# Designing a minibinder for a Marinobacter DUF6285 protein

The surface covered here is a largely helical face of a DUF6285 domain-containing protein from Marinobacter, where leucines, isoleucines and tyrosines lie among charged side chains. The binder has 65 residues in three helices. Every structure and binding effect below comes from computational prediction, and none is measured.

Target sequence: MKTSRPDAGALLATARQELLDTVLPEVSGALKYQVLMTANAMKIAAREIETGASTEQRILDSIGKLYAELLPDHAGNTDEQALADDIRNRRLPTEDERLYDLLLAITRNKLQISNPKYLKDR

Starting binder: NIFLIDKMGIRLLKKMEKAEAKNKNDAKLRRSIFDMFADYITMEKLPEEEQEELFAEVAAEEEEE

A model of the two together, with the target as the first chain:
Amino acid sequence: MKTSRPDAGALLATARQELLDTVLPEVSGALKYQVLMTANAMKIAAREIETGASTEQRILDSIGKLYAELLPDHAGNTDEQALADDIRNRRLPTEDERLYDLLLAITRNKLQISNPKYLKDR
Amino acid sequence: NIFLIDKMGIRLLKKMEKAEAKNKNDAKLRRSIFDMFADYITMEKLPEEEQEELFAEVAAEEEEE
Repeated sequence: MKTSRPDAGALLATARQELLDTVLPEVSGALKYQVLMTANAMKIAAREIETGASTEQRILDSIGKLYAELLPDHAGNTDEQALADDIRNRRLPTEDERLYDLLLAITRNKLQISNPKYLKDR
Repeated sequence: NIFLIDKMGIRLLKKMEKAEAKNKNDAKLRRSIFDMFADYITMEKLPEEEQEELFAEVAAEEEEE
């Protein structure tokens, strides 16, 4: 749930726009490249703030629930990295539809942050 | 590494969507998709040439604003 604004996302958007409008025209070569990459990083960070910790926590909770049923001996550390490791080591059933849907949801969430234009066209 | 994973994420999503439509019960396809997901999550190691290409695309997009 979003709360009243602290201005972290808005501050990032304002700083990014200042960088692009005022600083970018004054730099060239390698410095121009660095400014553009910094601006992009600010844009992604602002999206991550807007997506919020609640979405990430919901994903972590879903991993934990599936681990409690599918791999209870590993329930102590249930994050995306642990999930990837257990997939590689064939500890999780690839036919489980809930697990497949979780992987899809994680993938879409990451793309919503890194490339929302792509998701919009689908 | 947010900048580096975009191509892998898109490729994975396309494959998952196709499998949902046609190959839901194909065990080999399912295994391949799960392994791609694991690569996506742990991806810190795009070849350096692909990293540079991705960064150039990102820089060009930001400059157009």

Each variant edits the parent sequence, meaning the best binder so far.

## 1. Position 41

What does I41F do in the binder's second helix? It is predicted to weaken binding sharply. Isoleucine lies against the target's E80, Q81, A84 and K110, and its backbone hydrogen-bonds to Q81. Phenylalanine reaches target I106 but loses Q81, while binder Y40 leaves target T107. The ring may be too bulky to fit without disturbing its neighbours, so I41 stays.

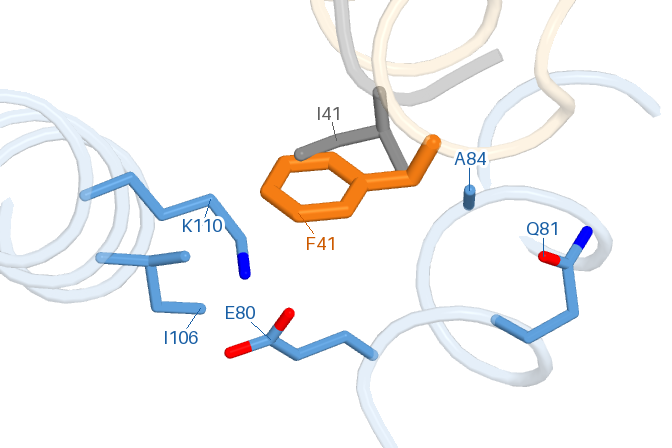
Binder edit I41F, with the old side chain gray, the new one orange, and target E80, Q81, A84, I106 and K110 blue. Dashes in these pictures mark polar contacts in a single prediction; the description keeps to bonds found in a majority of the models.

## 2. Positions 10 and 37

How does the binder fare with I10T in helix 1 and F37Y in helix 2? The modelled interface deteriorates. Threonine still touches target Y118, and tyrosine keeps the ring's contacts with target L83, I87, L103 and I106 while hydrogen-bonding to E80. However, binder F34 and Y40 lose target I87 and T107, respectively. Both edits add a hydroxyl where the side chain was nonpolar, and either could carry the cost. Neither is kept.

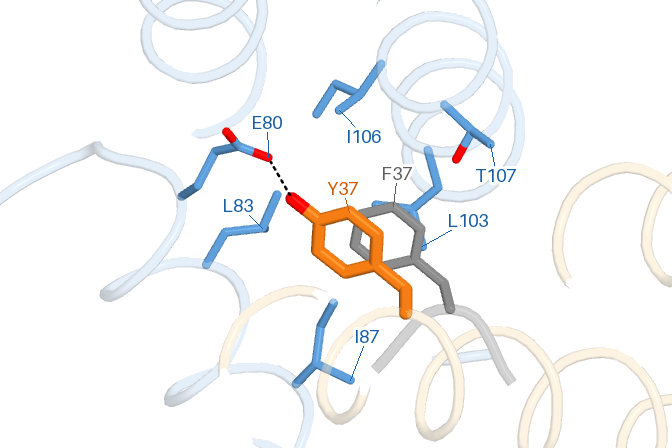
F37Y among target E80, L83, I87, L103, I106 and T107.

## 3. Position 12

Does swapping isomers with L12I matter in helix 1? Yes, predicted affinity decreases. Both side chains touch target T107, but binder I2 loses target I44 and binder I33 loses target Y100. Isoleucine branches closer to the backbone, which may shift how the helices sit. Leucine remains.

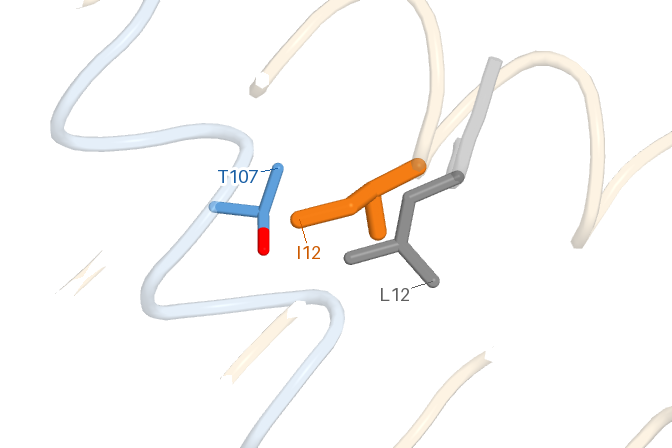
L12I beside target T107.

## 4. Position 42

What follows from adding a charge to helix 2 with T42E? The edit is predicted to stabilize the complex. Threonine's hydrogen bond to target R88 becomes a salt bridge, although the glutamate also sits near the like-charged target D85. Binder E44 pairs with target K110, and helix 3 gives up some contacts. With so much shifting, the new bridge need not be the cause. This variant becomes the parent sequence.

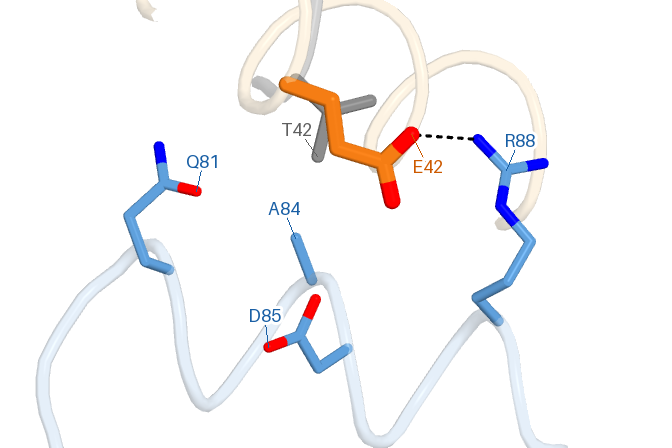
T42E near target Q81, A84, D85 and R88.

## 5. Positions 44 and 59

What happens when E44R in helix 2 joins A59L in helix 3? The modelled interface improves. Binder residue 44 trades its salt bridge with target K110 for contact between like charges, and residue 59 has no lasting target contact before or after. Binder D35 does gain a salt bridge to target R90, but the contacts offer no clear explanation. Both edits are carried forward.

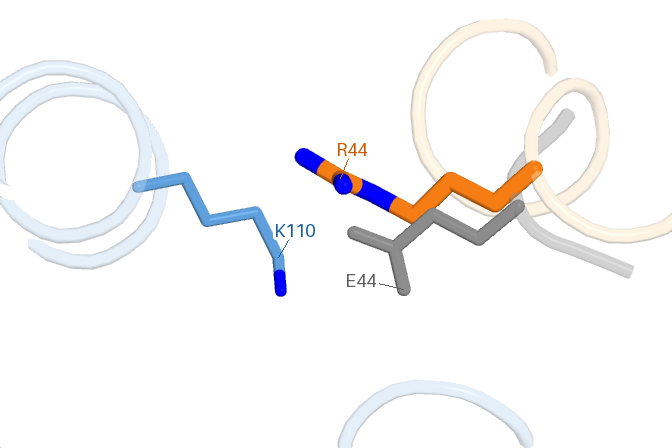
E44R beside target K110.

## 6. Position 42

What is the effect of removing a charge with E42M? Predicted affinity is essentially unchanged. Methionine gives up the salt bridge to target R88 and rests against A84 and D85, while binder I41 regains its backbone hydrogen bond to target Q81. These contacts, and relief from repulsion by D85, may offset the loss. The parent sequence keeps E42.

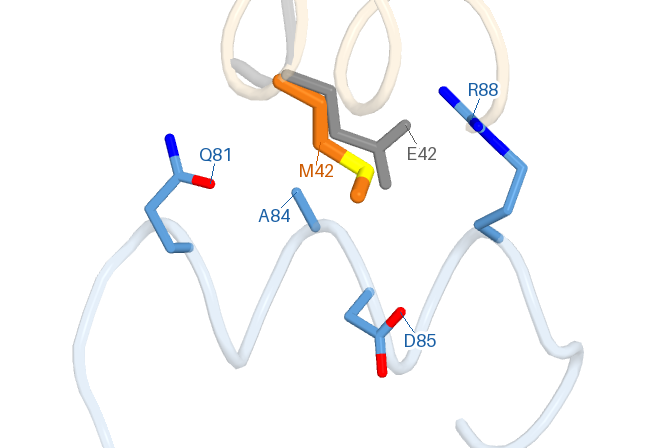
E42M near target Q81, A84, D85 and R88, with the parent binder overlaid on the new pose.

## 7. Positions 42 and 44

How do E42I and the reversion R44E perform together? The variant is expected to bind about as well as the parent sequence. Isoleucine exchanges the salt bridge for nonpolar contact with target A84 and R88. Binder E44 recovers its bridge to target K110 but lies near the negative E80. The edits could each be neutral or could cancel, and neither is adopted.

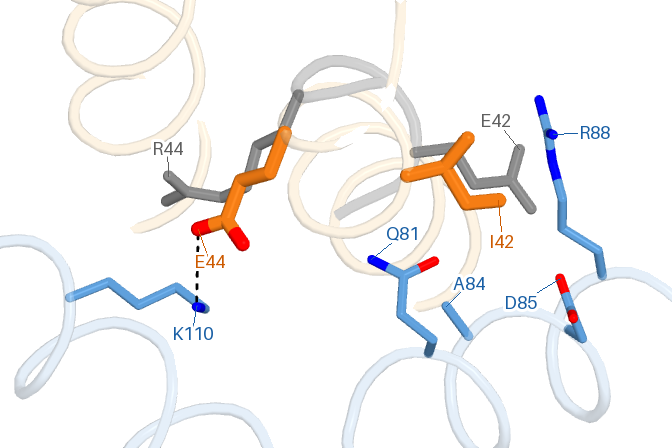
E42I and R44E with target Q81, A84, D85, R88 and K110.

## 8. Positions 17 and 37

What comes of pairing E17K in helix 1 with F37L? The pair is predicted to destabilize the complex. Binder E17 forms salt bridges with target R108 and R122, whereas lysine brings a like charge up to R122. Leucine keeps target L103 but loses L83, I87 and I106. Repulsion and a less well filled patch are both plausible costs, and both edits are dropped.

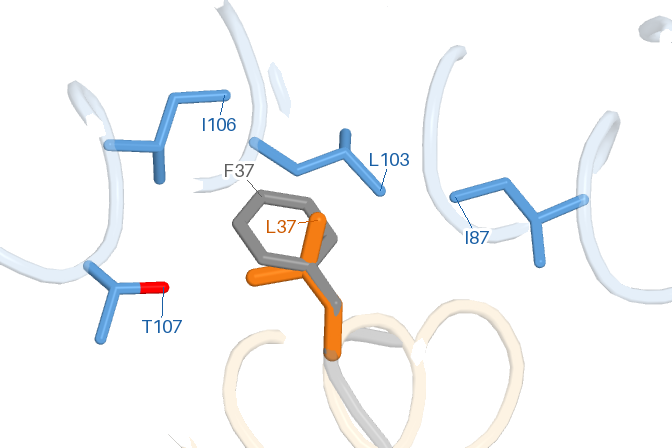
F37L near target I87, L103, I106 and T107, with the parent binder overlaid on the new pose.

## 9. Position 14

Does K14R make a difference in helix 1? The modelled interface holds steady. Lysine leans against target Y118, while arginine hydrogen-bonds to it but approaches the positive R122. Binder D35 also loses its bridge to target R90. Gains and losses seem to balance, and K14 is retained.

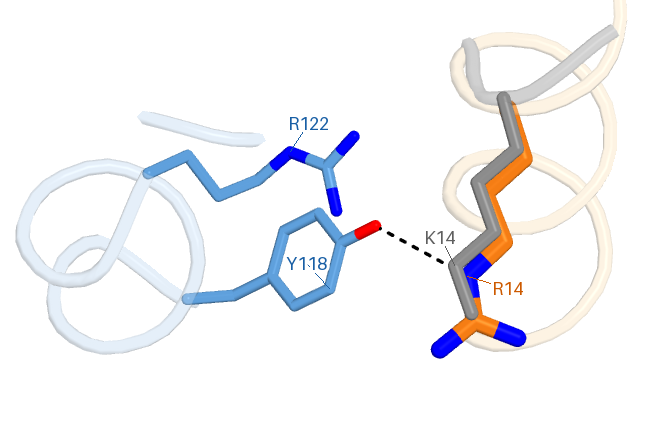
K14R beside target Y118 and R122.

## 10. Position 17

What does E17T do on its own? Predicted binding stays about the same. The salt bridges to target R108 and R122 disappear, and threonine only grazes target Y100. Those bridges apparently contribute little, so their loss alone is unlikely to explain variant 8. The parent sequence is unchanged.

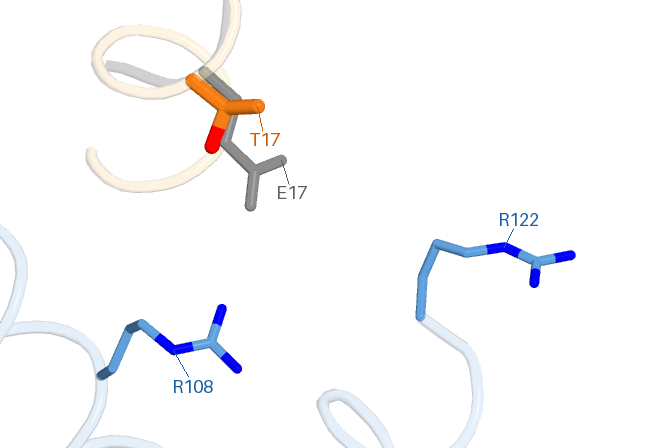
E17T with target R108 and R122.

## 11. Position 16

How does the target respond to M16F in helix 1? This edit is predicted to strengthen binding. Phenylalanine meets the same target residues as methionine, Y100, L103 and L104, although the backbone hydrogen bond to Y100 is lost. Binder E20 also leaves target Y100 and the like-charged D101. A broad, rigid ring probably covers this hydrophobic patch better than a flexible chain. F16 enters the parent sequence.

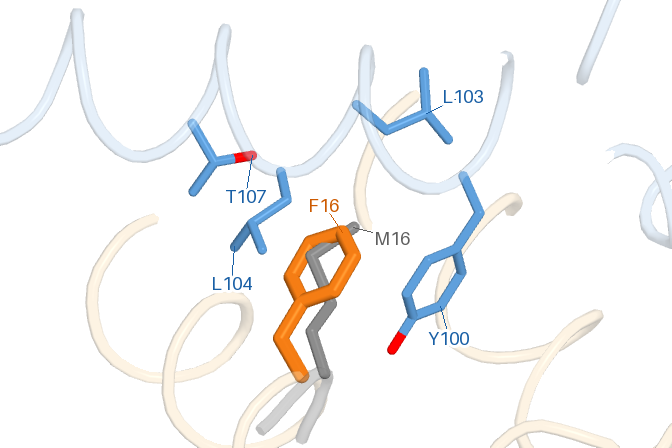
M16F against target Y100, L103, L104 and T107.

## 12. Positions 10 and 42

What results from I10V with the reversion E42T? Predicted affinity hardly moves. Valine preserves the contact with target Y118, and threonine replaces the salt bridge with hydrogen bonds to target Q81 and R88. Although glutamate won in variant 4, its charge looks dispensable in this background. Neither edit is taken up.

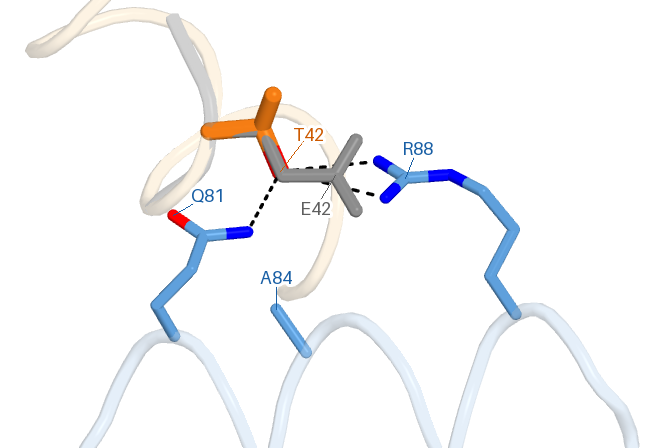
E42T near target Q81, A84 and R88, with the parent binder overlaid on the new pose.

## 13. Positions 10 and 34

What happens with smaller side chains from I10A and, in helix 2, F34I? The variant is expected to be a weaker binder. Alanine still touches target Y118, but binder L13 no longer does. Isoleucine keeps target I87, T94, L99 and L103 while losing Y100. Thinner coverage of either tyrosine could be responsible, so the edits cannot be judged separately. Both are discarded.

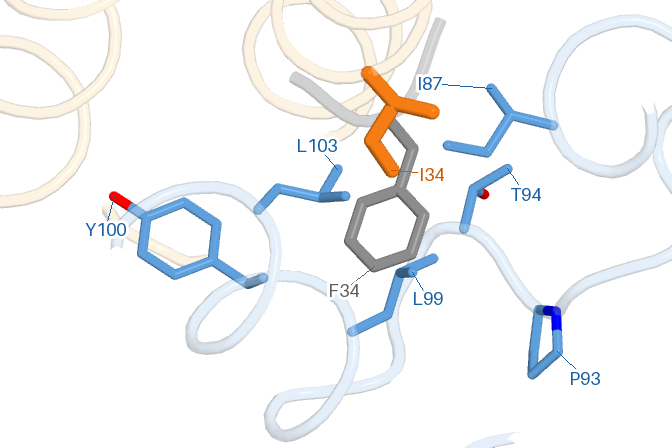
F34I among target I87, P93, T94, L99, Y100 and L103.

## 14. Positions 30 and 37

How do R30F and F37M combine in helix 2? Predicted affinity increases. Arginine's salt bridge to target E97 and hydrogen bond to the T94 backbone give way to a ring lying against E95 and Y100. Methionine retains target L103 and I106 but releases L83 and I87. In helix 1, binder F3 gains contact with target A41 and binder D6 with target S114. Aromatic packing and a more adaptable residue 37 may let the binder settle better, though neither edit is isolated. The pair is carried forward.

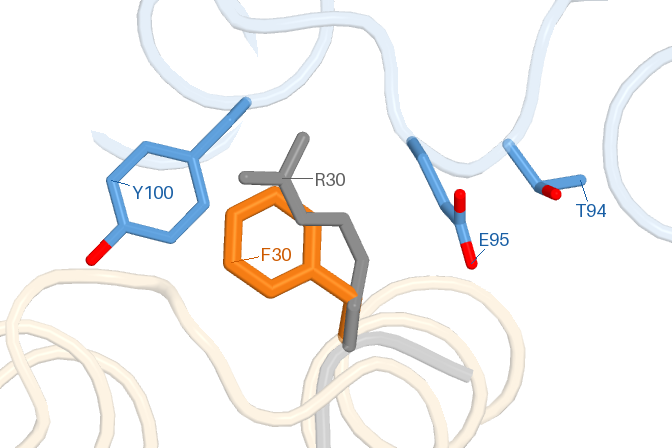
R30F near target T94, E95 and Y100, with the parent binder overlaid on the new pose.

## 15. Position 3

What does F3T do near the start of helix 1? The modelled interface deteriorates severely. Phenylalanine covers the target's M37, N40 and A41, whereas threonine holds no consistent contact. Neighbouring binder I2 also loses target A41 and I44. The ring seems to anchor this end of the helix, and it stays.

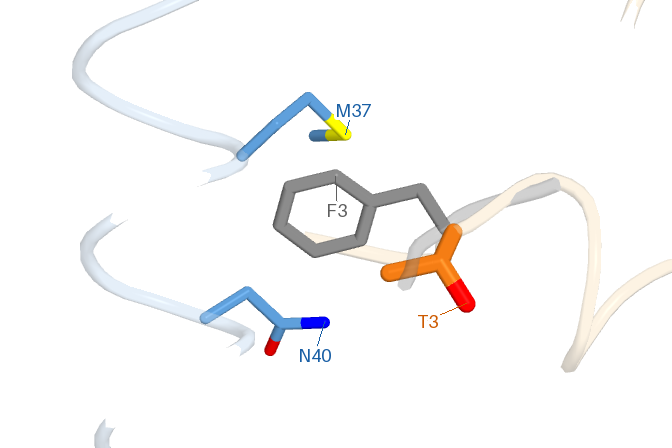
F3T with target M37 and N40, with the parent binder overlaid on the new pose.

## 16. Positions 2 and 16

What is the result of I2L together with F16W in helix 1? They are predicted to weaken binding greatly. In the parent sequence, I2 touches target A41 and I44, and F16 touches target Y100, L103 and L104. The variant cannot be placed reliably on the target, so its contacts are unknown. Tryptophan may be too large, but the edit at position 2 could also be responsible. Neither is kept.

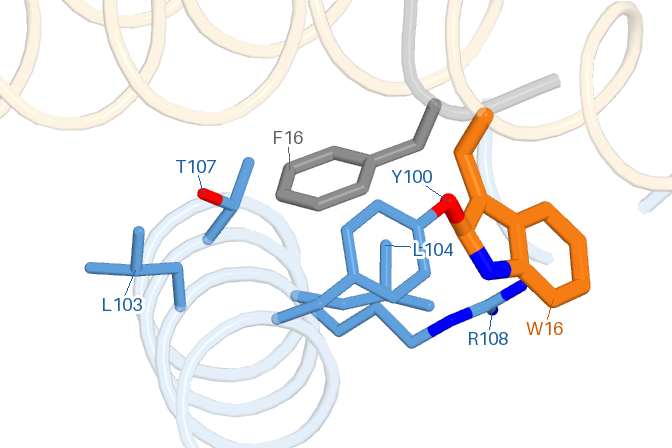
F16W with target Y100, L103, L104, T107 and R108.

## The resulting design

Variant 14 is the best overall, carrying M16F, R30F, F37M, T42E, E44R and A59L. Its interface is modelled with confidence, and it is expected to be a much stronger binder than the starting design.

Final binder: NIFLIDKMGIRLLKKFEKAEAKNKNDAKLFRSIFDMMADYIEMRKLPEEEQEELFAEVLAEEEEE

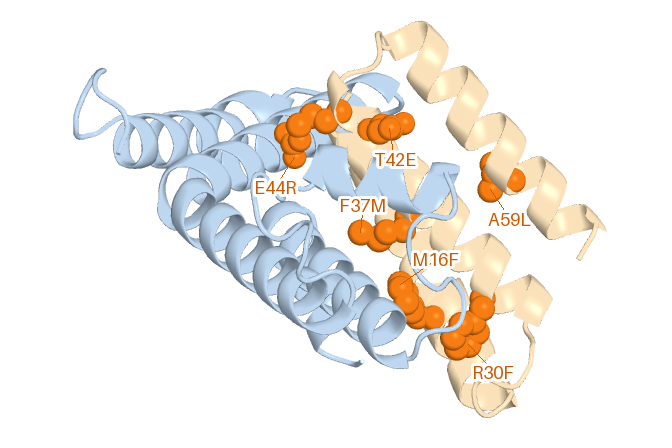
The final complex, with the target pale blue, the binder pale orange, and side chains that differ from the start as orange spheres.

## What this target wants from a binder

The predictions favor well-fitted hydrophobic side chains on the binder's first two helices. The clearest single-edit evidence supports F3 against the target's M37, N40 and A41, F16 against its Y100, L103 and L104, L12 beside its T107, and I41 by its E80 and A84. Paired edits give more tentative support to binder F30 and F34 around target Y100, M37 against target L103 and I106, and isoleucine or valine at 10 against target Y118.

Charge pairing appears less important. Binder position 42 accepts glutamate, methionine and, in paired edits, isoleucine or threonine. Position 17 tolerates threonine, and position 14 takes lysine or arginine.

The predictions argue against a small polar residue at binder position 3, early branching at 12 and a ring at 41. They also disfavor the combinations I10T with F37Y, E17K with F37L, I10A with F34I, and especially I2L with F16W.